Designing a helical minibinder against a bacterial HD domain protein

This site on a bacterial HD domain-containing protein poses a problem of mixed chemistry. Its largely helical surface interleaves hydrophobic side chains with lysines, acids and amides. A binder has to cover the nonpolar parts while leaving the polar groups with either a partner or access to water.

Target sequence: MSQDIELKWLYDFLPYIEEIFQNKKEDVGFDHSVRTMNIARYIAALEHADKDMAALLGLLARFTPSEISNVLPLLDKGEDFKKQFGKNFENLIVNNDFSTVEVQIANDANCLEAMGAIGIIRHFYRGASEKLPLKLLIKNFADKVTKLHVSIGTQTGKNMAAERQNFISTFLNRLKGETVWENI

The starting binder is a 69-residue miniprotein that meets the target with two helices: MPSFSDRKERRKLRKELDKAWDELFEVYNKAFQLFQEGKVNSPEEKEKVLKKVDKASEKFDKAYEKYEQ

Folding the sequences together gives this model.
């Protein structure tokens, strides 16, 4: 129906990002980055943070610095915004410095994406292609989820993680229960 | 090629592996419950959860390595 004019910069930007993902050979794609972007924007709204900054960090979190240099000129945002993005991106990806709230929000969104039902499928699909034994796949996933959960810092992120954790816990315990049939 | 005594040792190692598996999941379930209850917030609480999971996970890894040779 109506488009939010404050989102025109993003809607104009997204086709370029989609094109770049079509040329990447990664196990995550444009749809994953869009979900992370939208989760980050949602969290920023509830945390009263910069929604545009959080969304962009979430969208581009898996880009290399070289890819960032190539796409930032296409962004219809002011130079101050772009400079702050560059600092935040470095803190998110290189420094693991989450003291800026938008960086913590982008980290929360990335963790939440890995903790969803889609995160389960991605993990086990990757593990199957590496031919890992089932118990190692289960263990590695549960270990990863624990580490992701402790790194979530916003209250909104924690509330969302608790919901996702409930499903994951049910799934993992069902899997564990089935493994008892392997006991000799 | 496994001998009779090798098969007995392997069965013993499998029982240790199965026990480590059960214990690891008890640790996971306690961590998951704390997360659900919103009780893992301070750096000390986070470290405590991670240490317990890492310890149980390492115990499983060692049992798994012994079983796999």
């Amino acid at each position: 129906m109506s488009q939010d004019i404050e989102l025109k910069w993003l809607y104009d930007f997204l086709p370029y990002i989609e094109e770049i993902f079509q040329n990447k050979k990664e196990d995550v794609g444009f749809d994953h980055s869009v979900r992370t972007m939208n989760i980050a924007r949602y969290i920023a709204a509830l945390e009263h943070a910069d929604k545009d900054m959080a969304a962009l960090l979430g969208l581009l979190a898996r880009f290399t610095p070289s890819e960032i240099s190539n796409v930032l000129p296409l962004l219809d945002k002011g130079e101050d915004f772009k400079k702050q993005f560059g600092k935040n991106f470095e803190n998110l990806i290189v420094n693991n410095d989450f003291s800026t709230v938008e960086v913590q929000i982008a980290n929360d969104a990335n963790c939440l994406e890995a903790m969803g039902a889609i995160g389960i499928i991605r993990h086990f699909y990757r593990g199957a292609s590496e031919k890992l034994p089932l118990k190692l796949l289960i263990k590695n996933f549960a270990d990863k989820v624990t580490k992701l959960h402790v790194s979530i810092g916003t209250q909104t992120g924690k509330n969302m993680a608790a919901e996702r954790q409930n499903f994951i816990s049910t799934f993992l315990n069902r899997l564990k229960g089935e493994t008892v049939w392997e006991n000799i | 090629m496994p001998s009779f005594s090798d098969r007995k040792e392997r069965r013993k190692l499998r029982k240790e592996l199965d026990k480590a598996w059960d214990e690891l999941f008890e640790v996971y379930n306690k961590a998951f419950q704390l997360f659900q209850e919103g009780k893992v917030n301070s750096p000390e609480e986070k470290e405590k959860v991670l240490k317990k999971v890492d310890k149980a996970s390492e115990k499983f890894d060692k049992a798994y390595e012994k079983y796999e040779q």

All structures and binding effects described here are computed, and none has been measured. Each variant is built on, and compared with, the best design so far, which I call the baseline. Swaps always refer to binder residues.

Variant 1. D18G and F25H both alter helix 1, where Asp18 forms a salt bridge with target Lys135 and Phe25 lies against target Ile138, Leu172 and Lys176. The pair ranks far worse. Gly18 makes no lasting contact, while His25 keeps Leu172 and Lys176 and hydrogen bonds to Asn173 but loses Ile138. A more polar ring probably suits this hydrophobic patch poorly, and glycine both removes the charge pair and tends to weaken a helix. Either swap could be responsible.

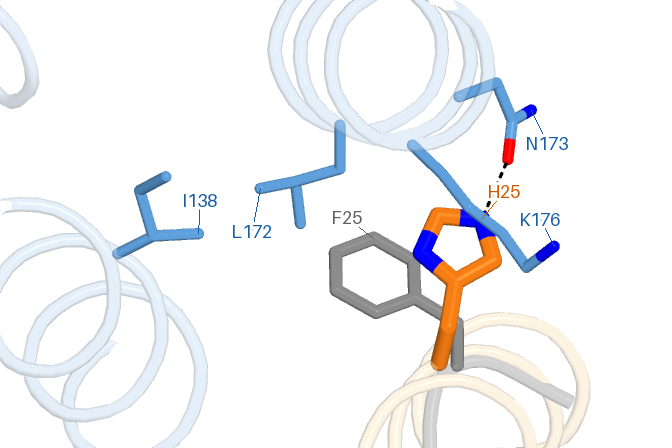
F25H with target Ile138, Leu172, Asn173 and Lys176; the old side chain is gray, the new one orange and the target's residues blue. The close-ups each come from a single predicted structure, whose polar contacts are dashed; the text follows the consensus of the predictions, so the two can differ.

Variant 2. Y28D replaces a helix 1 tyrosine that rests on target Ala142 and Asp143 and hydrogen bonds to Asp143 and the backbone of Lys139. The swap is predicted to be neutral, so the baseline stays. Asp28 only grazes Ala142, Thr146 and Leu172. Losing both the ring and its hydrogen bonds at no evident cost suggests that tyrosine gives little net benefit here, perhaps because its hydroxyl must shed water to make those bonds.

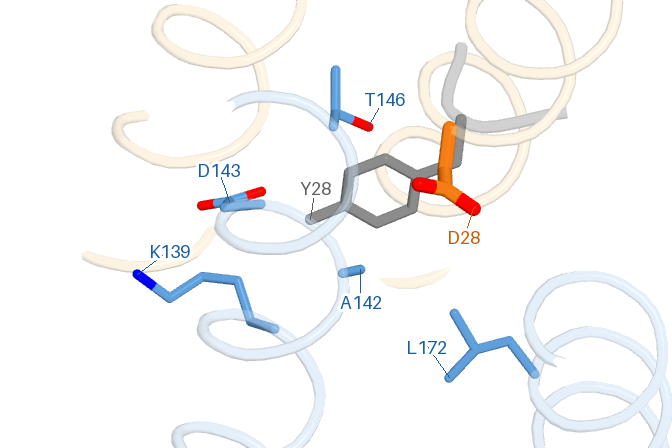
Y28D with target Lys139, Ala142, Asp143, Thr146 and Leu172.

Variant 3. F32L comes together with D54W. Phe32, in helix 1, covers target Gln165, Ser169 and Leu172, whereas Asp54, in helix 2, just brushes target Lys147. The modelled interface deteriorates. Leu32 stays against Gln165 and Ser169, with a backbone hydrogen bond to Gln165, but no longer reaches Leu172. Trp54 finds no consistent partner. Reduced coverage at position 32 is a plausible cause, though a large hydrophobic ring left idle at 54 may also contribute.

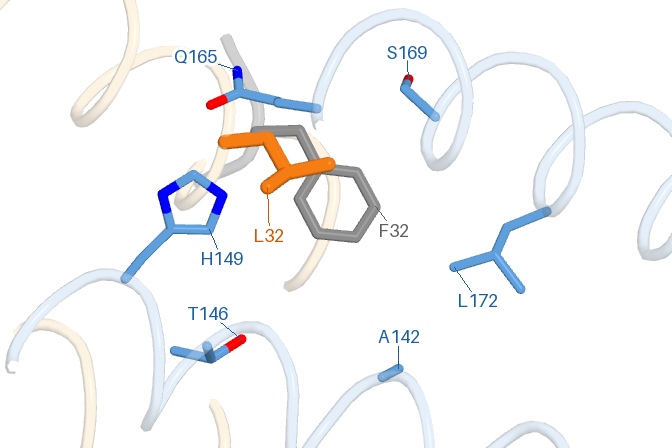
F32L with target Gln165, Ser169, Leu172 and nearby residues.

Variant 4. L24G strips the side chain from a helix 1 leucine that leans on target Lys139. The ranking is essentially unchanged, and the swap is not kept. Gly24 has no persistent contact, and the hydrogen bonds made by binder Tyr28 disappear too, while binder Val53 picks up target Asp143. Leu24 therefore looks like a minor contributor, and the tyrosine's hydrogen bonds again seem dispensable.

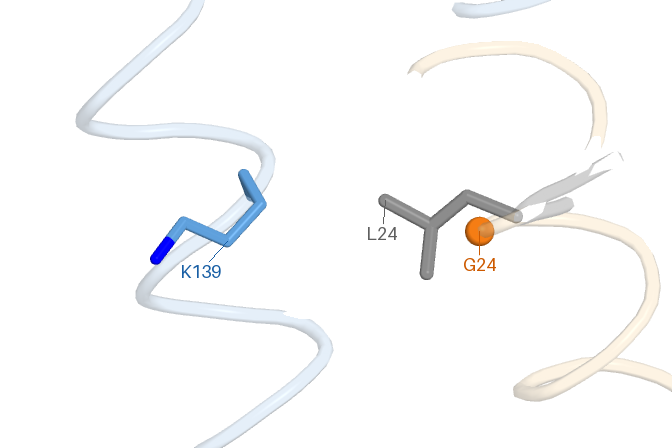
L24G beside target Lys139.

Variant 5. Q36R puts a positive charge in helix 1, where Gln36 makes only glancing contact with target Ala162 and Asn166. No real change in affinity is expected, and the baseline stands. Arg36 is similarly loose, skimming Asn166 and Ser169 without forming a salt bridge. A long, flexible side chain can presumably stay in water at this edge of the site.

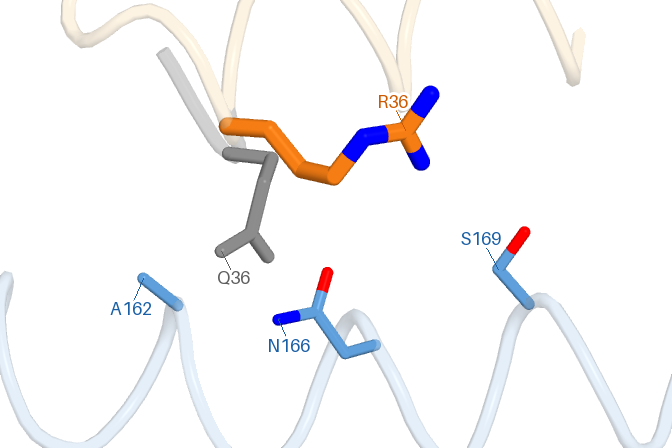
Q36R with target Ala162, Asn166 and Ser169.

Variant 6. F32Y and F35M change two helix 1 rings. Phe32 contacts target Gln165, Ser169 and Leu172, and Phe35 spans target Thr146, His149, Val150 and Gln165. Together they are predicted to be neutral and are not adopted. Tyr32 lies along Gln165, Asn166 and Ser169 and hydrogen bonds to the Asn166 backbone, while Met35 retains only His149 and Val150. Both positions may simply accept these similarly bulky residues, or a gain at one may hide a loss at the other.

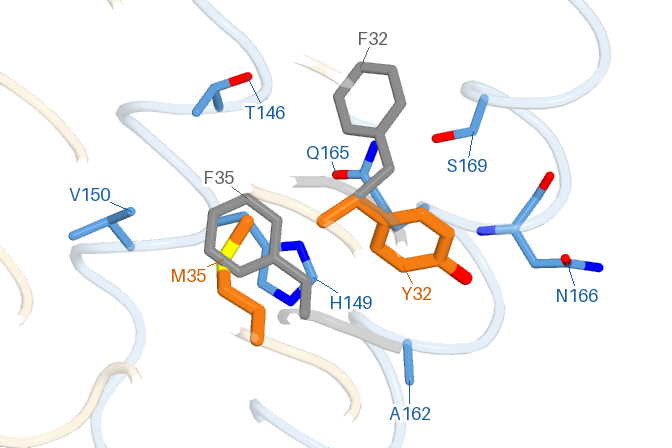
F32Y and F35M with target Thr146, His149, Val150, Gln165, Asn166 and Ser169.

Variant 7. F32L is now paired with Q36P, altering the ring that sits on target Gln165, Ser169 and Leu172 and the glutamine at the fringe of target Ala162 and Asn166. This combination is predicted to impair binding severely. Pro36 does rest against Ala162, but Leu32 is left with faint contacts, and farther away binder Arg14 and Asp18 lose their salt bridges to target Glu182 and Lys135. Proline cannot donate a backbone hydrogen bond, so it may distort helix 1 and compound any cost of the smaller residue at 32.

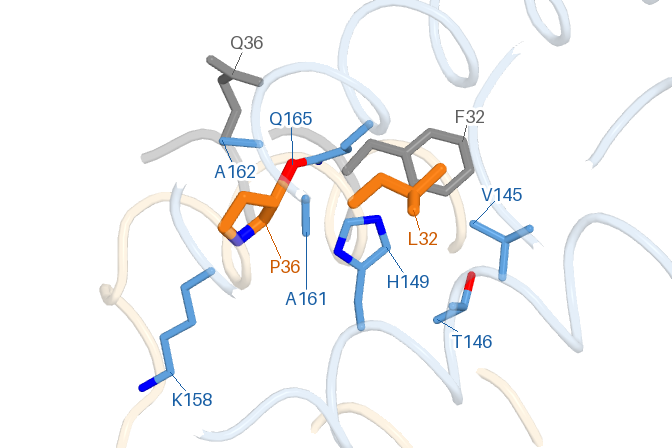
F32L and Q36P with target Val145, Thr146, His149, Ala162 and Gln165.

Variant 8. D22E lengthens the helix 1 acid that forms a salt bridge with target Lys176. The variant ranks about level with the baseline, which is retained. Glu22 makes the same bridge, probably because the lysine is flexible enough to meet a carboxylate at either length.

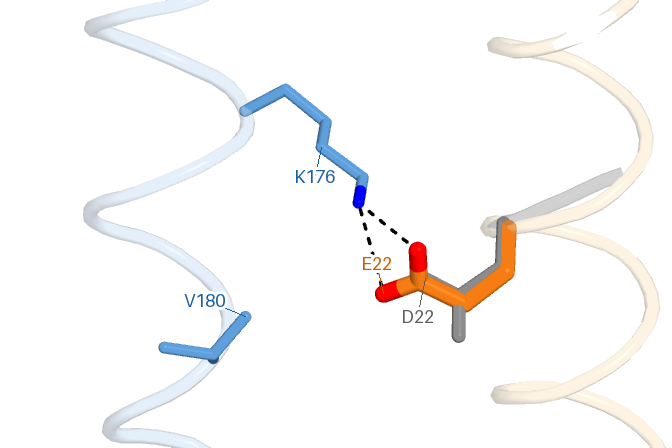
D22E with target Lys176 and Val180.

Variant 9. D22N neutralizes that same partner of target Lys176, and K46R changes a helix 2 lysine that lies against target Val150 and hydrogen bonds to its backbone. The pair is expected to reduce affinity. Asn22 keeps only a hydrogen bond to Lys176. Arg46 preserves the Val150 contacts but brings its positive charge near target Lys158. Both changes look electrostatically unfavorable, and their effects cannot be separated here.

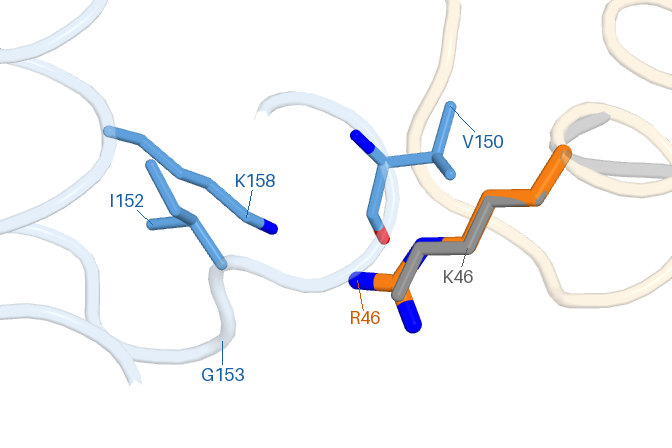
K46R with target Val150, Ile152, Gly153 and Lys158.

Variant 10. R14K and Y28F are conservative swaps in helix 1. Arg14 pairs with target Glu182 but also sits near the like-charged target Lys135. Tyr28 contacts target Ala142 and Asp143, with hydrogen bonds to Asp143 and the Lys139 backbone. The modelled interface improves, and this becomes the baseline. Lys14 has no stable contact in this model, and Phe28 keeps the packing without the hydrogen bonds. Nearby, binder Phe32 gains target Ala142 and Val145, and binder Phe25 gains Asn173. Dropping the hydroxyl may let the rings settle more closely, but relief of repulsion at position 14 could matter as well.

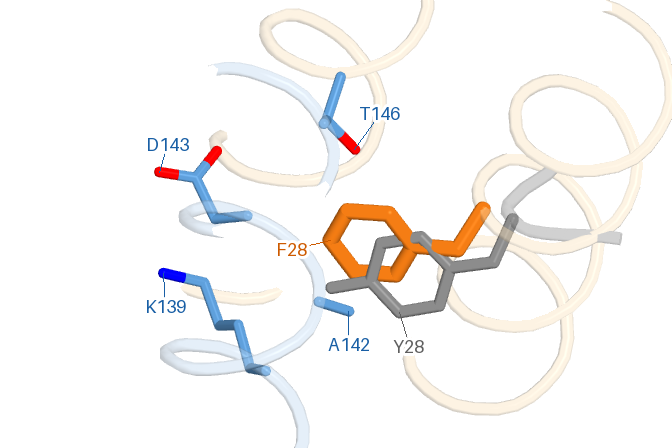
Y28F with target Lys139, Ala142, Asp143 and Thr146.

Variant 11. D22Y and F60S change one position on each helix. Asp22 bridges to target Lys176, and Phe60, in helix 2, lies across target Lys135, Leu136 and Lys139. The result ranks far below the new baseline. Tyr22 rests against Lys176, whose salt bridge passes to binder Glu26, while Ser60 hardly reaches Lys139. Since the charge pair finds a substitute, I suspect the loss of Phe60's cover over the leucine and the lysines' hydrocarbon stems, although neither swap is tested alone.

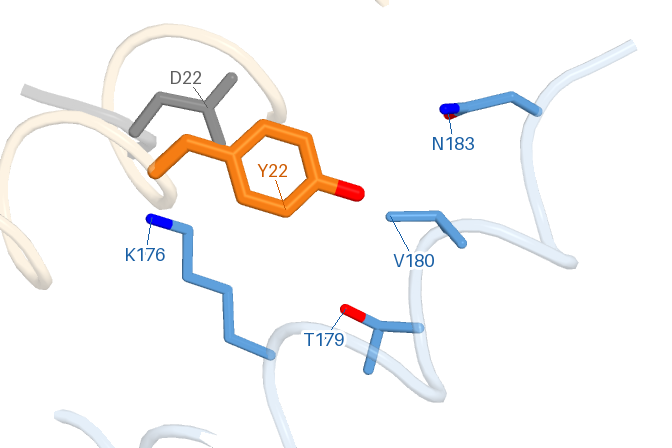
D22Y with target Lys176, Thr179, Val180 and Asn183.

Variant 12. L50F and S57A both fall in helix 2, where Leu50 contacts target Val150 and Ser57 hydrogen bonds to target Lys139. They are predicted to be strongly deleterious. Phe50 lies against Lys147 instead of Val150, and Ala57 cannot make the side-chain hydrogen bond. Binder Phe32 also loses target Ala142 and Val145. The missing polar partner, a shift caused by the larger ring, or the two together could account for the result.

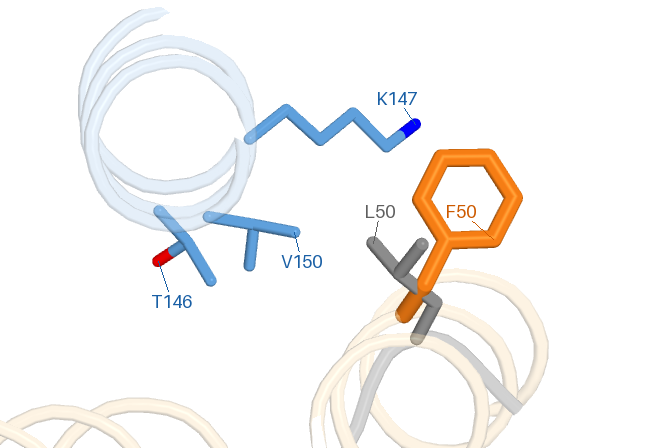
L50F with target Thr146, Lys147 and Val150.

Variant 13. F25L, on its own, replaces the helix 1 ring that touches target Ile138, Leu172, Asn173 and Lys176. A large drop in affinity is expected. Of those partners, Leu25 holds only Lys176. Being hydrophobic is apparently not enough at this position: the side chain seems to need the reach and broad nonpolar face of phenylalanine. That would also fit the earlier histidine variant, which likewise loses Ile138.

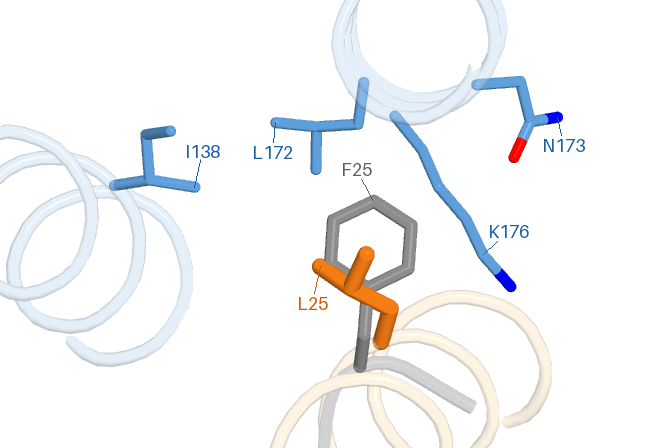
F25L with target Ile138, Leu172, Asn173 and Lys176.

Variant 14. W21F is combined with K46R. Trp21, in helix 1, sits against target Lys135, Ile138 and Lys176, and Lys46 contacts target Val150 and its backbone. The variant ranks worse. Phe21 keeps the same partners. Arg46 adds a hydrogen bond to the Ile152 backbone but again approaches Lys158. Both variants containing K46R fall behind, which makes charge repulsion a reasonable suspect, though an effect of Phe21 cannot be excluded.

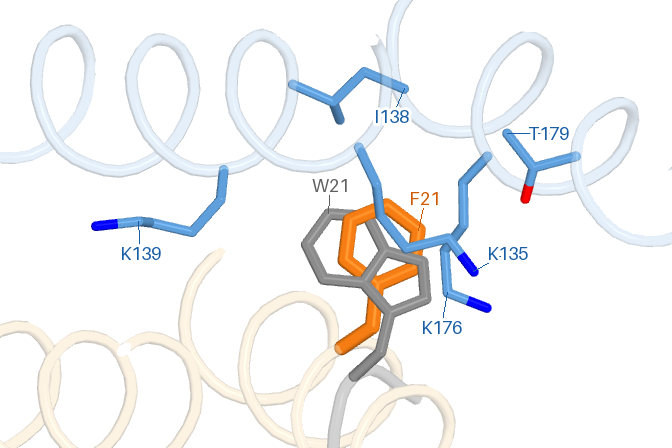
W21F with target Lys135, Ile138, Lys139, Lys176 and Thr179.

Variant 15. Q36E swaps an amide for an acid of nearly the same shape, at a position that in this baseline rests against target Ala162 and Gln165. It is predicted to impair binding greatly. Glu36 makes only marginal contact with Gln165 and Asn166. The carboxylate may resist giving up water where it has no positive partner, whereas arginine, tolerated on the earlier baseline, has more length to escape. The contacts alone do not explain so large an effect.

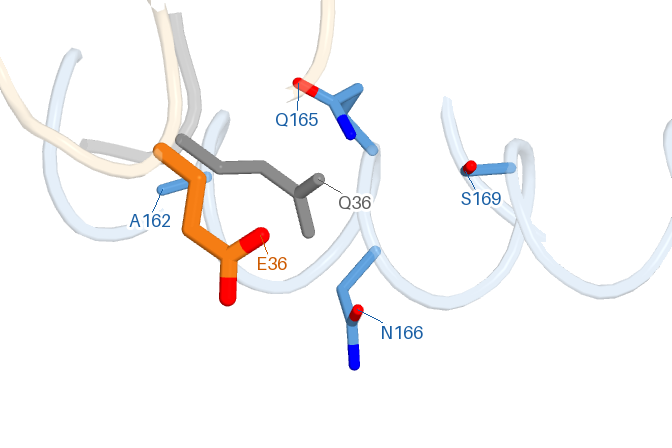
Q36E with target Ala162, Gln165, Asn166 and Ser169.

Variant 16. Y64R replaces a tyrosine near the end of helix 2 that lies on target Leu136. The modelled interface deteriorates sharply. Arg64 still touches Leu136, so the contacts say little about why. A flat ring probably shields the leucine better than a flexible charged chain, and extra positive charge may be unwelcome on this lysine-rich stretch of the target.

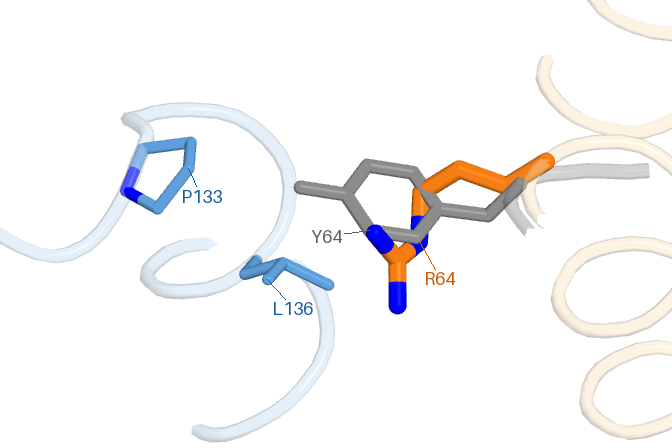
Y64R with target Pro133 and Leu136.

Variant 17. W21L puts a smaller, aliphatic residue in place of the tryptophan that contacts target Lys135, Ile138 and Lys176. It is predicted to be beneficial and joins the baseline. Leu21 keeps Lys135 and Lys176 and trades Ile138 for Lys139. Binder Asp18 regains its salt bridge to Lys135, and binder Phe25 extends to Ala142, although Phe32 gives up Ala142 and Val145. Leucine may fit among the lysine stems more easily than a rigid ring does, letting its neighbours adjust.

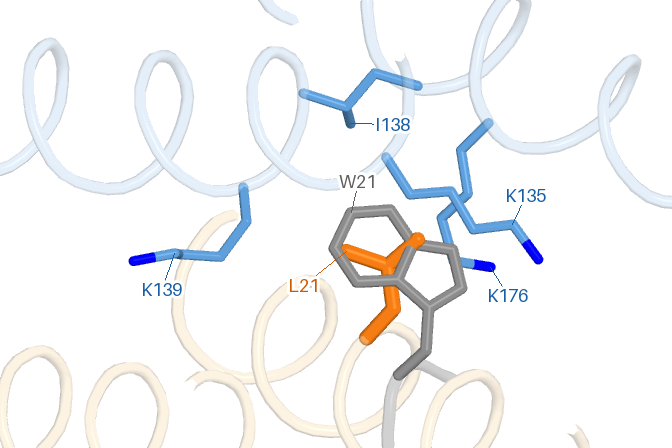
W21L with target Lys135, Ile138, Lys139 and Lys176.

Variant 18. L24F and L50Y enlarge two leucines. Leu24 touches target Lys139, and Leu50 touches target Lys147 and Val150. The pair is predicted to be neutral, leaving the baseline as it is. Phe24 adds Ala142 and Asp143, but Tyr50 loses Val150, and binder Phe28 loses Val145 and Leu172. The extra bulk seems to redistribute the packing without improving it. Because a ring can be accommodated at 50 here, suspicion in variant 12 shifts somewhat toward S57A.

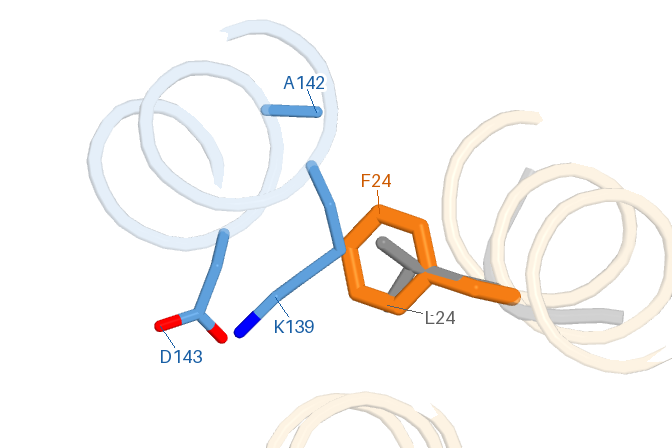
L24F with target Lys139, Ala142 and Asp143.

The best design overall is variant 17, which carries R14K, W21L and Y28F. It ranks better than the start, and its interface is modelled with confidence.

Final sequence: MPSFSDRKERRKLKKELDKALDELFEVFNKAFQLFQEGKVNSPEEKEKVLKKVDKASEKFDKAYEKYEQ

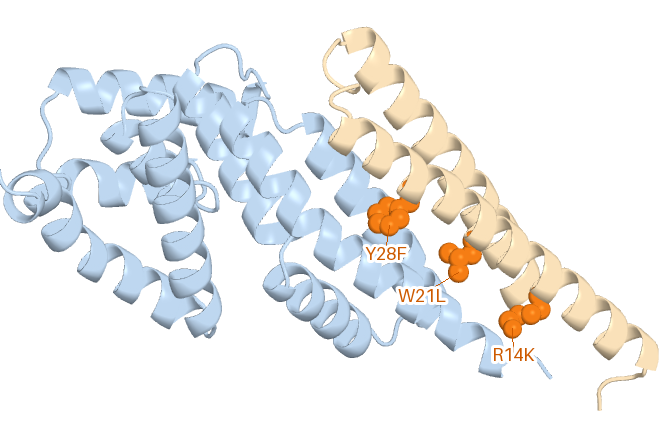
The final complex, with the target in pale blue, the binder in pale orange and the side chains that differ from the start as orange spheres.

For this target, the predictions favor a hydrophobic stripe along binder helix 1. The clearest requirement is Phe25, over target Ile138 and Leu172, where leucine falls well short. Position 21 does better with leucine than tryptophan among the target's lysines. Phe28, against target Ala142 and Val145, belongs to the best design, though that position is forgiving and its hydrogen bonds look unnecessary. Position 32 appears to prefer a ring over target Gln165 and Ser169, while position 35 covers target His149 and Val150 with phenylalanine and may accept methionine. On helix 2, the predictions favor Tyr64 over target Leu136 and, on paired evidence only, Phe60 beside it.

Around this core, the favored design matches the target's lysines with acids: binder Asp18 with Lys135, Asp22 (or glutamate) with Lys176, Asp54 with Lys147 and Asp61 with Lys139. In the final model, binder Lys14 also reaches target Glu182, and binder Ser57 hydrogen bonds to target Asp143. The predictions argue against glutamate at 36 and arginine at 64. Less certainly, because these swaps come in pairs, they also disfavor arginine at 46, proline at 36, glycine at 18 and loss of the hydroxyl at 57.